Side-chain swaps in a minibinder for phosphoribosylaminoimidazole synthetase

The target is phosphoribosylaminoimidazole synthetase from Bacillota, possibly a single domain of it.

Target sequence: MKARCIANTGKDISEKALNIGYSTETVFELEIGRVYTVYGVCLWRDSLHYLIKGEEHNYPSWYPSELFDVSDRLLPVEWYYDYFKAFDITAIWGYKELVEDDSHFDGLMERDNKALEVFLKRKQEIDGYI

Starting binder: RRKRGQIYNLIYNLLHEIEHYEPDEEAKEVVKIVREKLESGNVSIFSLEELLGLLIRLPRAIRSGDEEAIEELLDEIIDAVDFFDDDDFDDEFQ

A model of the two together, with the target as the first chain:
Amino acid sequence: MKARCIANTGKDISEKALNIGYSTETVFELEIGRVYTVYGVCLWRDSLHYLIKGEEHNYPSWYPSELFDVSDRLLPVEWYYDYFKAFDITAIWGYKELVEDDSHFDGLMERDNKALEVFLKRKQEIDGYI
Amino acid sequence: RRKRGQIYNLIYNLLHEIEHYEPDEEAKEVVKIVREKLESGNVSIFSLEELLGLLIRLPRAIRSGDEEAIEELLDEIIDAVDFFDDDDFDDEFQ
């Protein structure tokens, strides 16, 4: 799955994303026009988010989907899915650890070295499919 | 429940927004201290929620040019981050 960045500020995101804690003035570290590989998808308070890694960092972040136009809709074959009706993240798609391991999800955003190692291995697998 | 990862994602976005405004040297130093404390790890969910609340308010004060609010928020952020080190006190009651 690949997505082209079409916006990089909070002026272009939905009211649902604004309710999470973004503002119209949020600045996202994305380059407009650049194509990014998507390493996970989640619904966060009904706002669709993509897990994306920029070239300048060894860590990914979650970004609102309104910042992108999807250019390649094919999902990786080995992705998992789960649904959690009573939580802020109600659905998640991605590699096994991202979907099944809450500690990996949290550690990845905390930039924990063990979580980053798992992510980078799964990233190489995903990048190798194309 | 993934609450820590949600808060971290938001905090890093707010720090980036603040840095984007190219604030004065005091605010730049505060952002640097916050980043260093977050990288040290071992921050309670309660401390992260308190820090998030302060960091939401700071960009608004900067955009409005409210110098008094900026200085007050910077002091509150430093105090909150200093409590990360003092959280060891609570472990002695557990």
């Amino acid at each position: 799955m690949k997505a082209r960045c079409i916006a990089n500020t909070g002026k272009d995101i939905s009211e649902k994303a604004l309710n999470i804690g973004y503002s119209t003035e949020t600045v996202f570290e994305l380059e407009i026009g650049r194509v990014y590989t998507v390493y996970g998808v989640c619904l966060w308070r009904d706002s669709l988010h993509y897990l994306i890694k920029g070239e300048e960092h060894n860590y990914p972040s979650w970004y609102p989907s309104e910042l992108f136009d999807v250019s390649d809709r094919l999902l990786p074959v080995e992705w998992y899915y789960d649904y959690f009706k009573a939580f802020d993240i109600t659905a998640i798609w991605g590699y096994k650890e991202l979907v099944e391991d809450d500690s990996h999800f949290d550690g990845l955003m905390e930039r924990d070295n063990k979580a980053l190692e798992v992510f980078l291995k799964r990233k190489q697998e995903i990048d190798g499919y194309i | 429940r993934r609450k820590r990862g949600q808060i971290y994602n938001l905090i890093y976005n707010l720090l980036h927004e603040i840095e984007h405004y190219e604030p004065d040297e005091e605010a730049k130093e505060v952002v640097k201290i916050v980043r260093e404390k977050l990288e040290s790890g071992n921050v309670s969910i309660f401390s992260l929620e308190e820090l998030l609340g302060l960091l939401i308010r700071l960009p608004r004060a900067i955009r409005s040019g409210d110098e008094e609010a900026i200085e007050e928020l910077l002091d509150e952020i430093i105090d909150a981050v200093d409590f990360f080190d003092d959280d060891d006190f609570d472990d002695e009651f557990q």

Every structure and outcome here is a computed prediction, and none has been measured.

1. Problem: Is p.Gln6Met + p.Glu17Ser + p.Arg63Val predicted to gain or lose affinity against the starting binder, our first reference? Binder Gln6 hydrogen-bonds to target Trp44 and touches Ile89, while binder Glu17 and Arg63 meet target Glu25. Solution: It is predicted to gain, and becomes the reference. Met6 adds target Trp62 and Phe105, Ser17 touches target Thr26 and hydrogen-bonds to the Val27 backbone, and Val63 stays against target Glu25. Filling an aromatic pocket and separating two acids may both help.

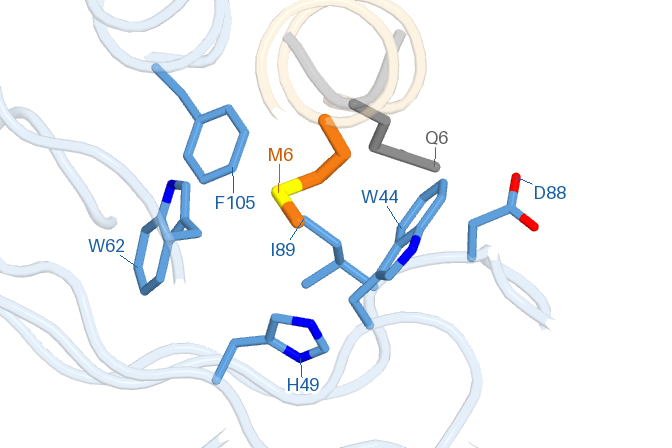
p.Gln6Met among target Trp44, Trp62, Ile89 and Phe105, with the old side chain gray, the new one orange and target residues blue. The close-ups each come from a single predicted structure, whose polar contacts are dashed; a bond that most other predictions lack is treated as absent in the text.

2. Problem: Is p.Arg4Lys + p.Gly5Tyr + p.Asn9Glu + p.Leu10Met modelled as a stronger or weaker binder than the reference? Binder Arg4 salt-bridges target Glu110, Gly5's backbone hydrogen-bonds to target Asp106, Asn9 bonds to target Trp62's backbone, and Leu10 touches target Gly21, Tyr22 and Trp44. Solution: Far weaker, by prediction. Glu9 adds target Ser61 and Met10 adds target Ile20, but Lys4 disengages and Tyr5 trades its backbone bond for contact with target Met109. A ring replacing glycine may crowd the interface.

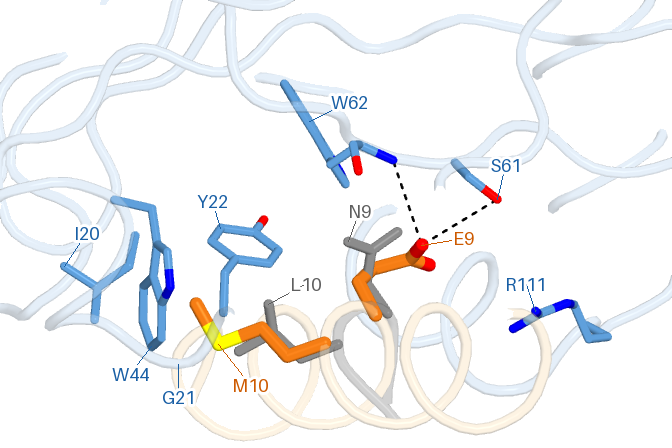
p.Leu10Met and p.Asn9Glu near target Tyr22, Trp44, Ser61 and Trp62.

3. Problem: Is p.Lys3Arg + p.Arg4Leu + p.Asn9Ser + p.Leu10Tyr expected to be affinity-enhancing, affinity-reducing or neutral? Binder Lys3 touches target Trp44 near Arg45, while Arg4, Asn9 and Leu10 meet target Glu110, Trp62 and Tyr22, respectively. Solution: Neutral in the prediction, so the reference stands. Arg3 salt-bridges target Asp102 and takes over Phe84 and Ile89 from binder Arg2. Leu4 loses the salt bridge, Ser9 keeps the backbone bond, and Tyr10 hydrogen-bonds to target His49. Gains and losses perhaps cancel.

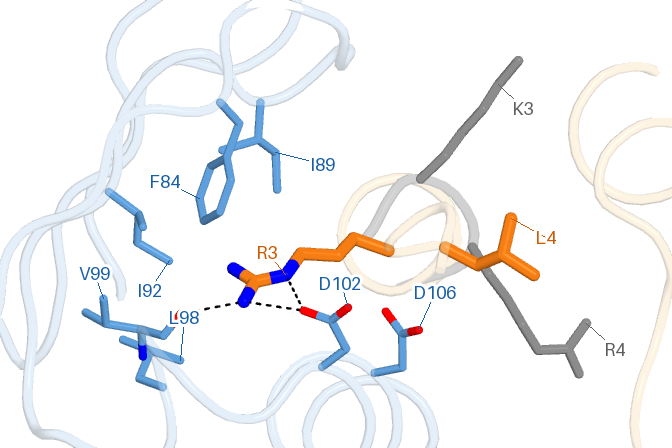
p.Lys3Arg and p.Arg4Leu near target Phe84, Ile89, Asp102 and Asp106.

4. Problem: Is p.Tyr8Phe + p.Asn9Ala + p.Arg60Tyr predicted to bind more tightly, and so worth synthesizing? Binder Tyr8 lies against target Met109 and Glu110, Asn9 bonds to target Trp62's backbone, and Arg60 touches target Glu25. Solution: No, it is expected to bind far worse. The binder relocates, putting Ala9 against target Arg73, Leu74 and Leu75, and Tyr60 against target Tyr83 and Lys85. Unlike serine, alanine has no side-chain group for hydrogen bonding, which may help unseat the helix.

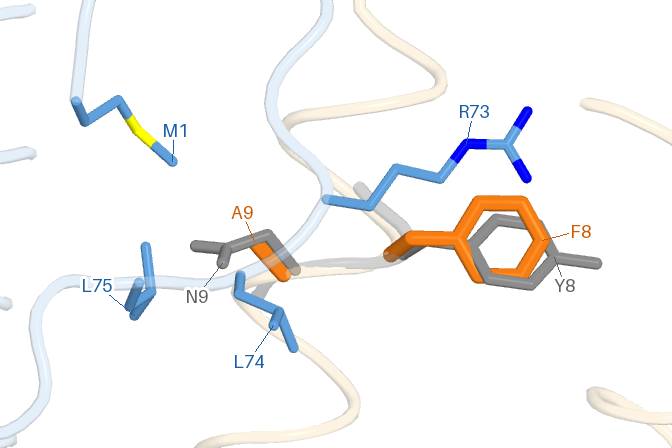
p.Asn9Ala and p.Tyr8Phe near target Arg73, Leu74 and Leu75, with the reference laid onto the variant's pose.

5. Problem: How does p.Met6Arg + p.Tyr8Glu + p.Tyr12Trp + p.His16Phe affect computed affinity? Binder Met6 fills the aromatic pocket, Tyr8 touches target Met109 and Glu110, Tyr12 meets target Arg111, and His16 meets target Glu29. Solution: Predicted affinity decreases, and the reference stays. Arg6 salt-bridges target Asp88 but leaves Trp62 and Phe105 and approaches Arg45. Glu8 sits beside target Glu110. Lost pocket contact and charge repulsion plausibly outweigh Trp12's new bond to target Met109's backbone and Phe16's wider reach.

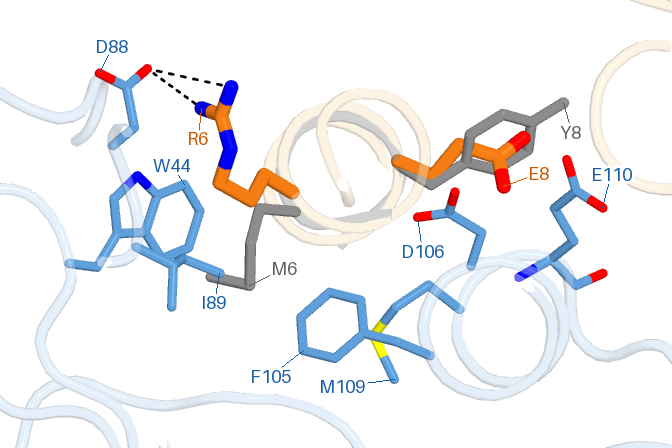
p.Met6Arg and p.Tyr8Glu near target Trp44, Asp88, Met109 and Glu110.

6. Problem: Does p.Gly5Trp + p.Tyr12Ile + p.Tyr21Leu + p.Arg60Asn enhance modelled affinity, reduce it or leave it alone? Binder Gly5 bonds to target Asp106, Tyr12 touches target Arg111, and Tyr21 and Arg60 meet target Glu25, Tyr21 with a hydrogen bond to its backbone. Solution: It sharply reduces predicted affinity and is dropped. The binder cannot be placed reliably, so its contacts offer no explanation. Bulk at position 5 is again a suspect, though two tyrosines also disappear.

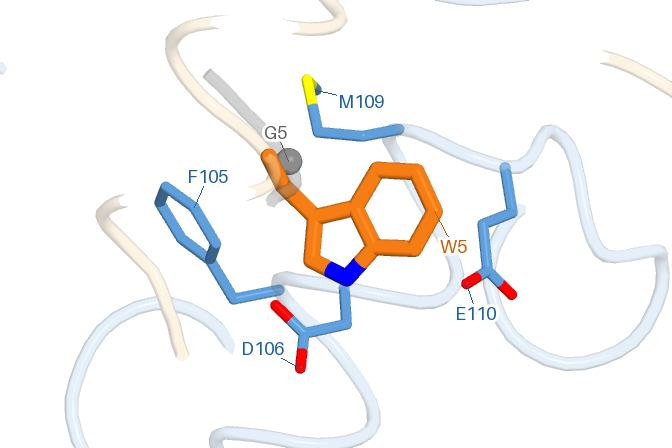
p.Gly5Trp beside target Phe105, Asp106 and Met109.

7. Problem: Is p.Arg1Asn + p.Leu10Tyr + p.Asn13Tyr + p.Ser17Tyr expected to gain or lose affinity? Binder Arg1 touches target Phe87, Leu10 meets target Tyr22 and Trp44, Asn13 grazes target Tyr22, Phe28 and Tyr63, and Ser17 bonds to target Val27's backbone. Solution: A large loss is predicted, and the reference stands. Tyr10 and Tyr13 gain contacts, but Asn1 leaves target Phe87 and Tyr17 forfeits its backbone bond. Binder His20 and Tyr21 also loosen their hold, suggesting that the added rings displace the helix.

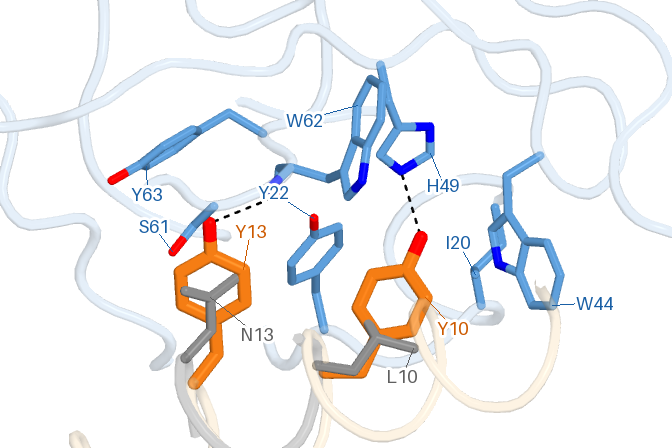
p.Leu10Tyr and p.Asn13Tyr near target Tyr22, Trp44, His49 and Tyr63.

8. Problem: Which describes the predicted binding of p.Gly5Glu + p.Ser17Thr + p.His20Lys + p.Arg35Glu, stronger or weaker? Binder Gly5 bonds to target Asp106, Ser17 and His20 meet target Val27, and Arg35 lies near the similarly charged target Arg111. Solution: Much weaker in the model, and it is discarded. No dependable arrangement emerges, so any reason is tentative. Glu5 would bring both bulk and negative charge up to target Asp106.

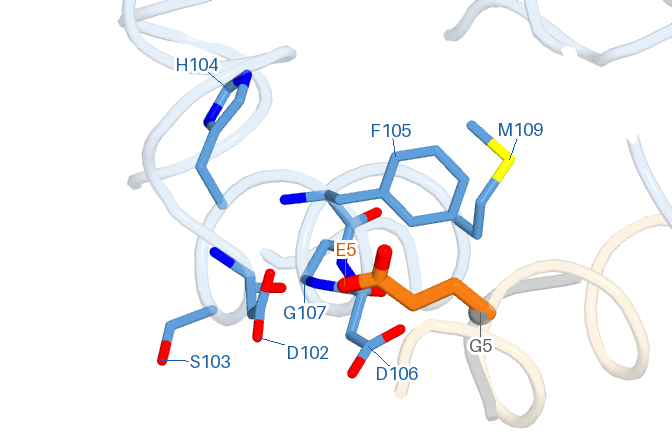
p.Gly5Glu near target Asp102, Phe105 and Asp106, with the variant laid onto the reference's pose.

9. Problem: Would you class p.Arg4Leu + p.Met6Leu + p.Asn13Asp as enhancing, reducing or neutral? Binder Arg4 salt-bridges target Glu110, Met6 occupies the pocket by target Ile89, and Asn13 skims target Phe28 and nearby rings. Solution: Strongly reducing, by prediction, so the reference remains. Leu4 loses the salt bridge, Leu6 exchanges target Ile89 for Cys42 and His49, Asp13 rests on target Phe28, and binder Gly5 loses its backbone bond. Leu4 was tolerated in variant 3, so a charge among aromatic rings may be the greater cost.

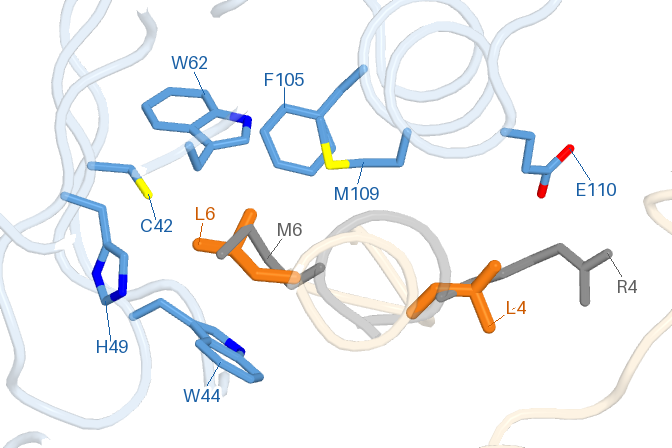
p.Met6Leu and p.Arg4Leu near target Cys42, Trp44, His49 and Glu110.

10. Problem: If you want higher predicted affinity, is p.Arg1Ser + p.Leu10Ile + p.Asn13Gln + p.Ile56Lys worth making? Binder Arg1 touches target Phe87, Leu10 and Ile56 meet target Gly21 and Tyr22, and Asn13 only brushes its aromatic neighbors. Solution: Yes, it is predicted to bind better and becomes the reference. Gln13 hydrogen-bonds to target Tyr22 and the Trp62 backbone while touching Phe28 and Tyr63. Lys56 bonds to target Leu18's backbone, although Ser1 leaves target Phe87 and Ile10 leaves target Trp44. Glutamine may supply reach without a ring's bulk or an acid's charge, but no swap is tested alone.

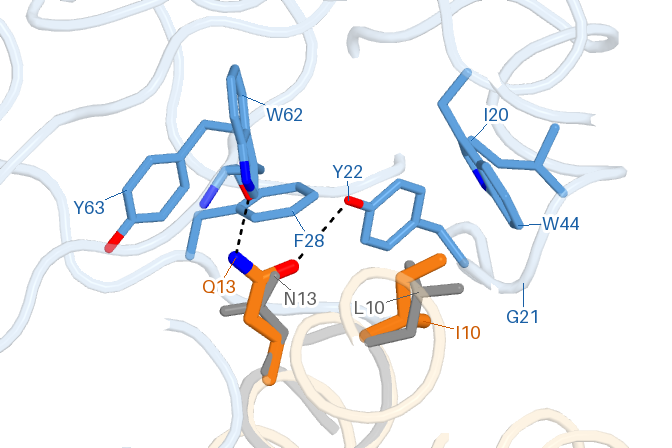
p.Asn13Gln and p.Leu10Ile near target Tyr22, Phe28, Trp62 and Tyr63.

11. Problem: What does p.Lys3Leu + p.His20Tyr + p.Pro59Ala do to modelled affinity? Binder Lys3 touches target Trp44 near Arg45, His20 meets target Val27, and Pro59 meets target Glu25. Solution: No discernible effect is predicted, and the reference stays. Leu3 and Tyr20 keep their partners, while Ala59 draws back. Relief from repulsion by target Arg45 may be offset by hydrogen bonds lost at binder Gln13 and Lys56.

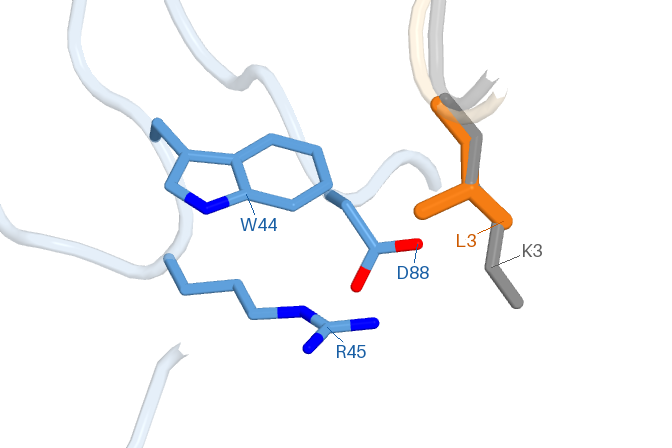
p.Lys3Leu beside target Trp44, Arg45 and Asp88.

12. Problem: Is p.Met6Leu + p.Leu14Tyr + p.Arg60Leu enhancing, reducing or neutral? Binder Met6 fills the pocket, Leu14 grazes target Gly21 and Thr26, and Arg60 bonds to target Thr24 and salt-bridges Glu25. Solution: Computed affinity holds, leaving the reference unchanged. Leu6 keeps target Trp44, Ile89 and Phe105, so leucine alone probably does not explain variant 9. Tyr14 bonds to the backbone of target Gly21 and Ser23, perhaps compensating for the polar contacts Leu60 gives up.

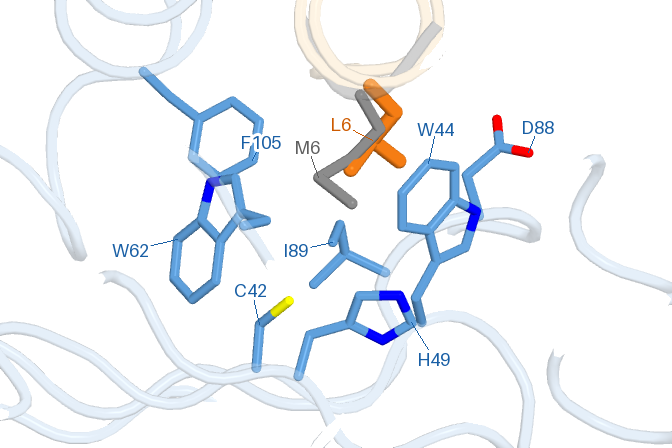
p.Met6Leu among target Trp44, Asp88, Ile89 and Phe105.

13. Problem: Is p.Lys3Met + p.Gly5Thr + p.His16Tyr + p.Leu52Phe expected to gain or lose affinity? Binder Lys3, Gly5, His16 and Leu52 meet target Trp44, Asp106, Glu29 and Gly21, respectively. Solution: It is predicted to lose, and is set aside. Thr5 adds target Phe105 and Met109, Tyr16 adds target Val27 and Phe28, and Phe52 keeps its partner. Yet Met3 withdraws, and binder Arg2, Arg4 and Met6 lose contacts. Even threonine at position 5 may wedge the helix outward.

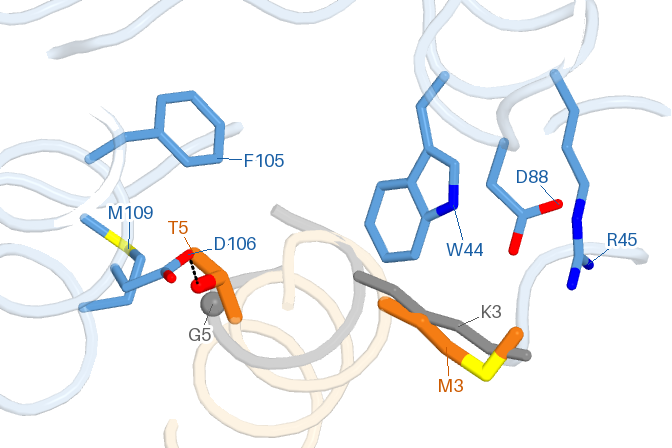
p.Gly5Thr and p.Lys3Met near target Trp44, Phe105, Asp106 and Met109.

14. Problem: Is p.Ser1Thr + p.Tyr8Phe + p.Tyr21His + p.Arg35Ile modelled as stronger or weaker than the reference? Binder Ser1 skims target Asp106, Tyr8 touches target Met109 and Glu110, Tyr21 meets target Glu25 and Val27, and Arg35 lies near target Arg111. Solution: Weaker, by prediction, so the reference stands. Thr1 remains peripheral, Phe8 keeps its partners and Ile35 is clear of the target. His21 retains the bond to target Glu25's backbone but loses tyrosine's broader contact, a possible cost.

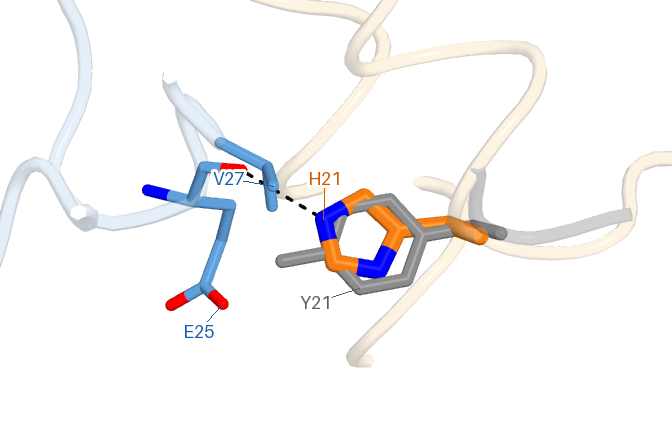
p.Tyr21His beside target Glu25 and Val27.

15. Problem: How would you classify p.Arg2Met + p.His16Arg + p.Lys56Ser + p.Arg60Lys: enhancing, reducing or neutral? Binder Arg2 lies against target Phe84, Ile89 and Phe105 and salt-bridges Asp102. Binder His16, Lys56 and Arg60 engage target Glu29, Leu18 and Glu25, respectively. Solution: Neutral in the model, and the reference stays. Met2 keeps the nonpolar contacts, but it, Ser56 and Lys60 all shed polar bonds. A new salt bridge from Arg16 to target Glu29 may compensate.

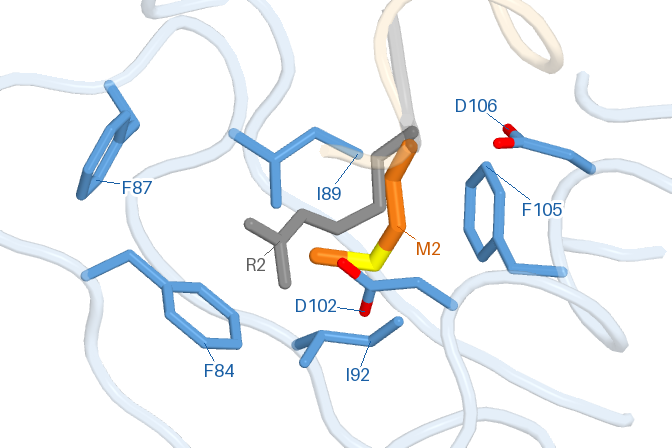
p.Arg2Met among target Phe84, Ile89, Asp102 and Phe105.

16. Problem: Is p.Arg2Gly + p.Arg60Lys + p.Val81Ala worth synthesizing if the goal is higher predicted affinity? Binder Arg2 and Arg60 salt-bridge target Asp102 and Glu25, respectively, while Val81 makes no lasting contact. Solution: Probably not, since predicted binding is unchanged and the reference stands. Gly2 gives up nearly all its contact, Lys60 loses its salt bridge, and Ala81 stays uninvolved. The contacts do not explain this tolerance, which suggests that both bridges are dispensable.

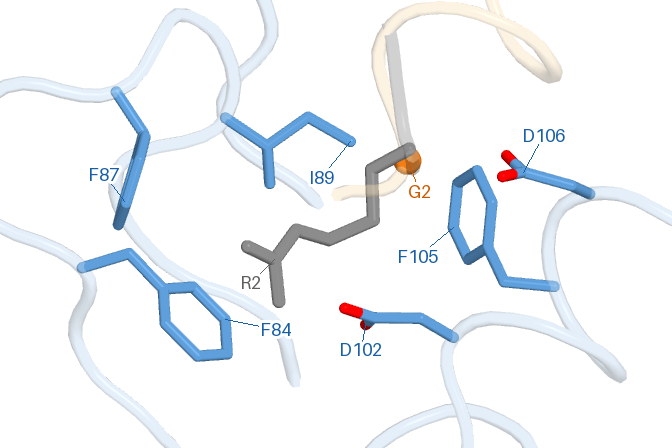
p.Arg2Gly near target Phe84, Ile89, Asp102 and Phe105.

The best design overall is variant 10, which also carries the swaps of variant 1. It is predicted to bind better than the start, with a confidently modelled interface.

Final binder: SRKRGMIYNIIYQLLHSIEHYEPDEEAKEVVKIVREKLESGNVSIFSLEELLGLLKRLPRAIVSGDEEAIEELLDEIIDAVDFFDDDDFDDEFQ

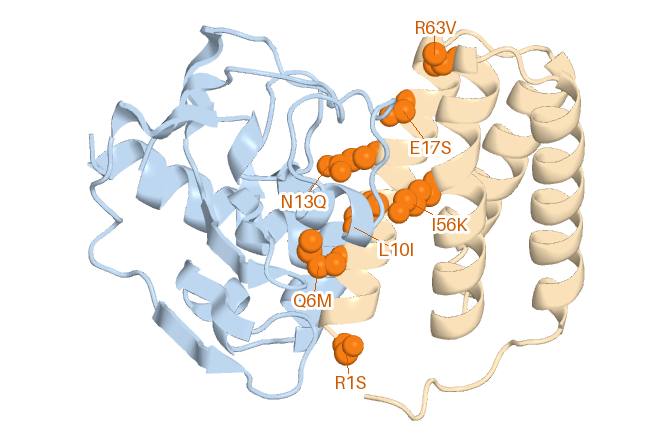
The final complex, with the target pale blue, the binder pale orange and side chains that differ from the start as orange spheres.

What does this target want? With the caution that swaps always come in groups, the predictions favor a closely seated first helix. On the binder, that means glycine at 5 against target Asp106, and methionine, or possibly leucine, at 6 in the pocket around target Trp44 and Phe105. They favor neutral hydrogen-bonding side chains facing the target backbone: asparagine or serine at 9 and glutamine at 13 for Trp62, and serine at 17 for Val27. Binder tyrosines at 8, 12 and 21 seem worth keeping, against target Met109, Arg111 and Glu25, respectively.

Binder positions 2, 3, 10 and 60 appear more forgiving. The predictions disfavor any replacement tried for binder Gly5, a charge at 6, acids at 8, 9 or 13, and large rings at 13, 16 or 17. Extra contacts seem to count for little when they disturb the helix's fit.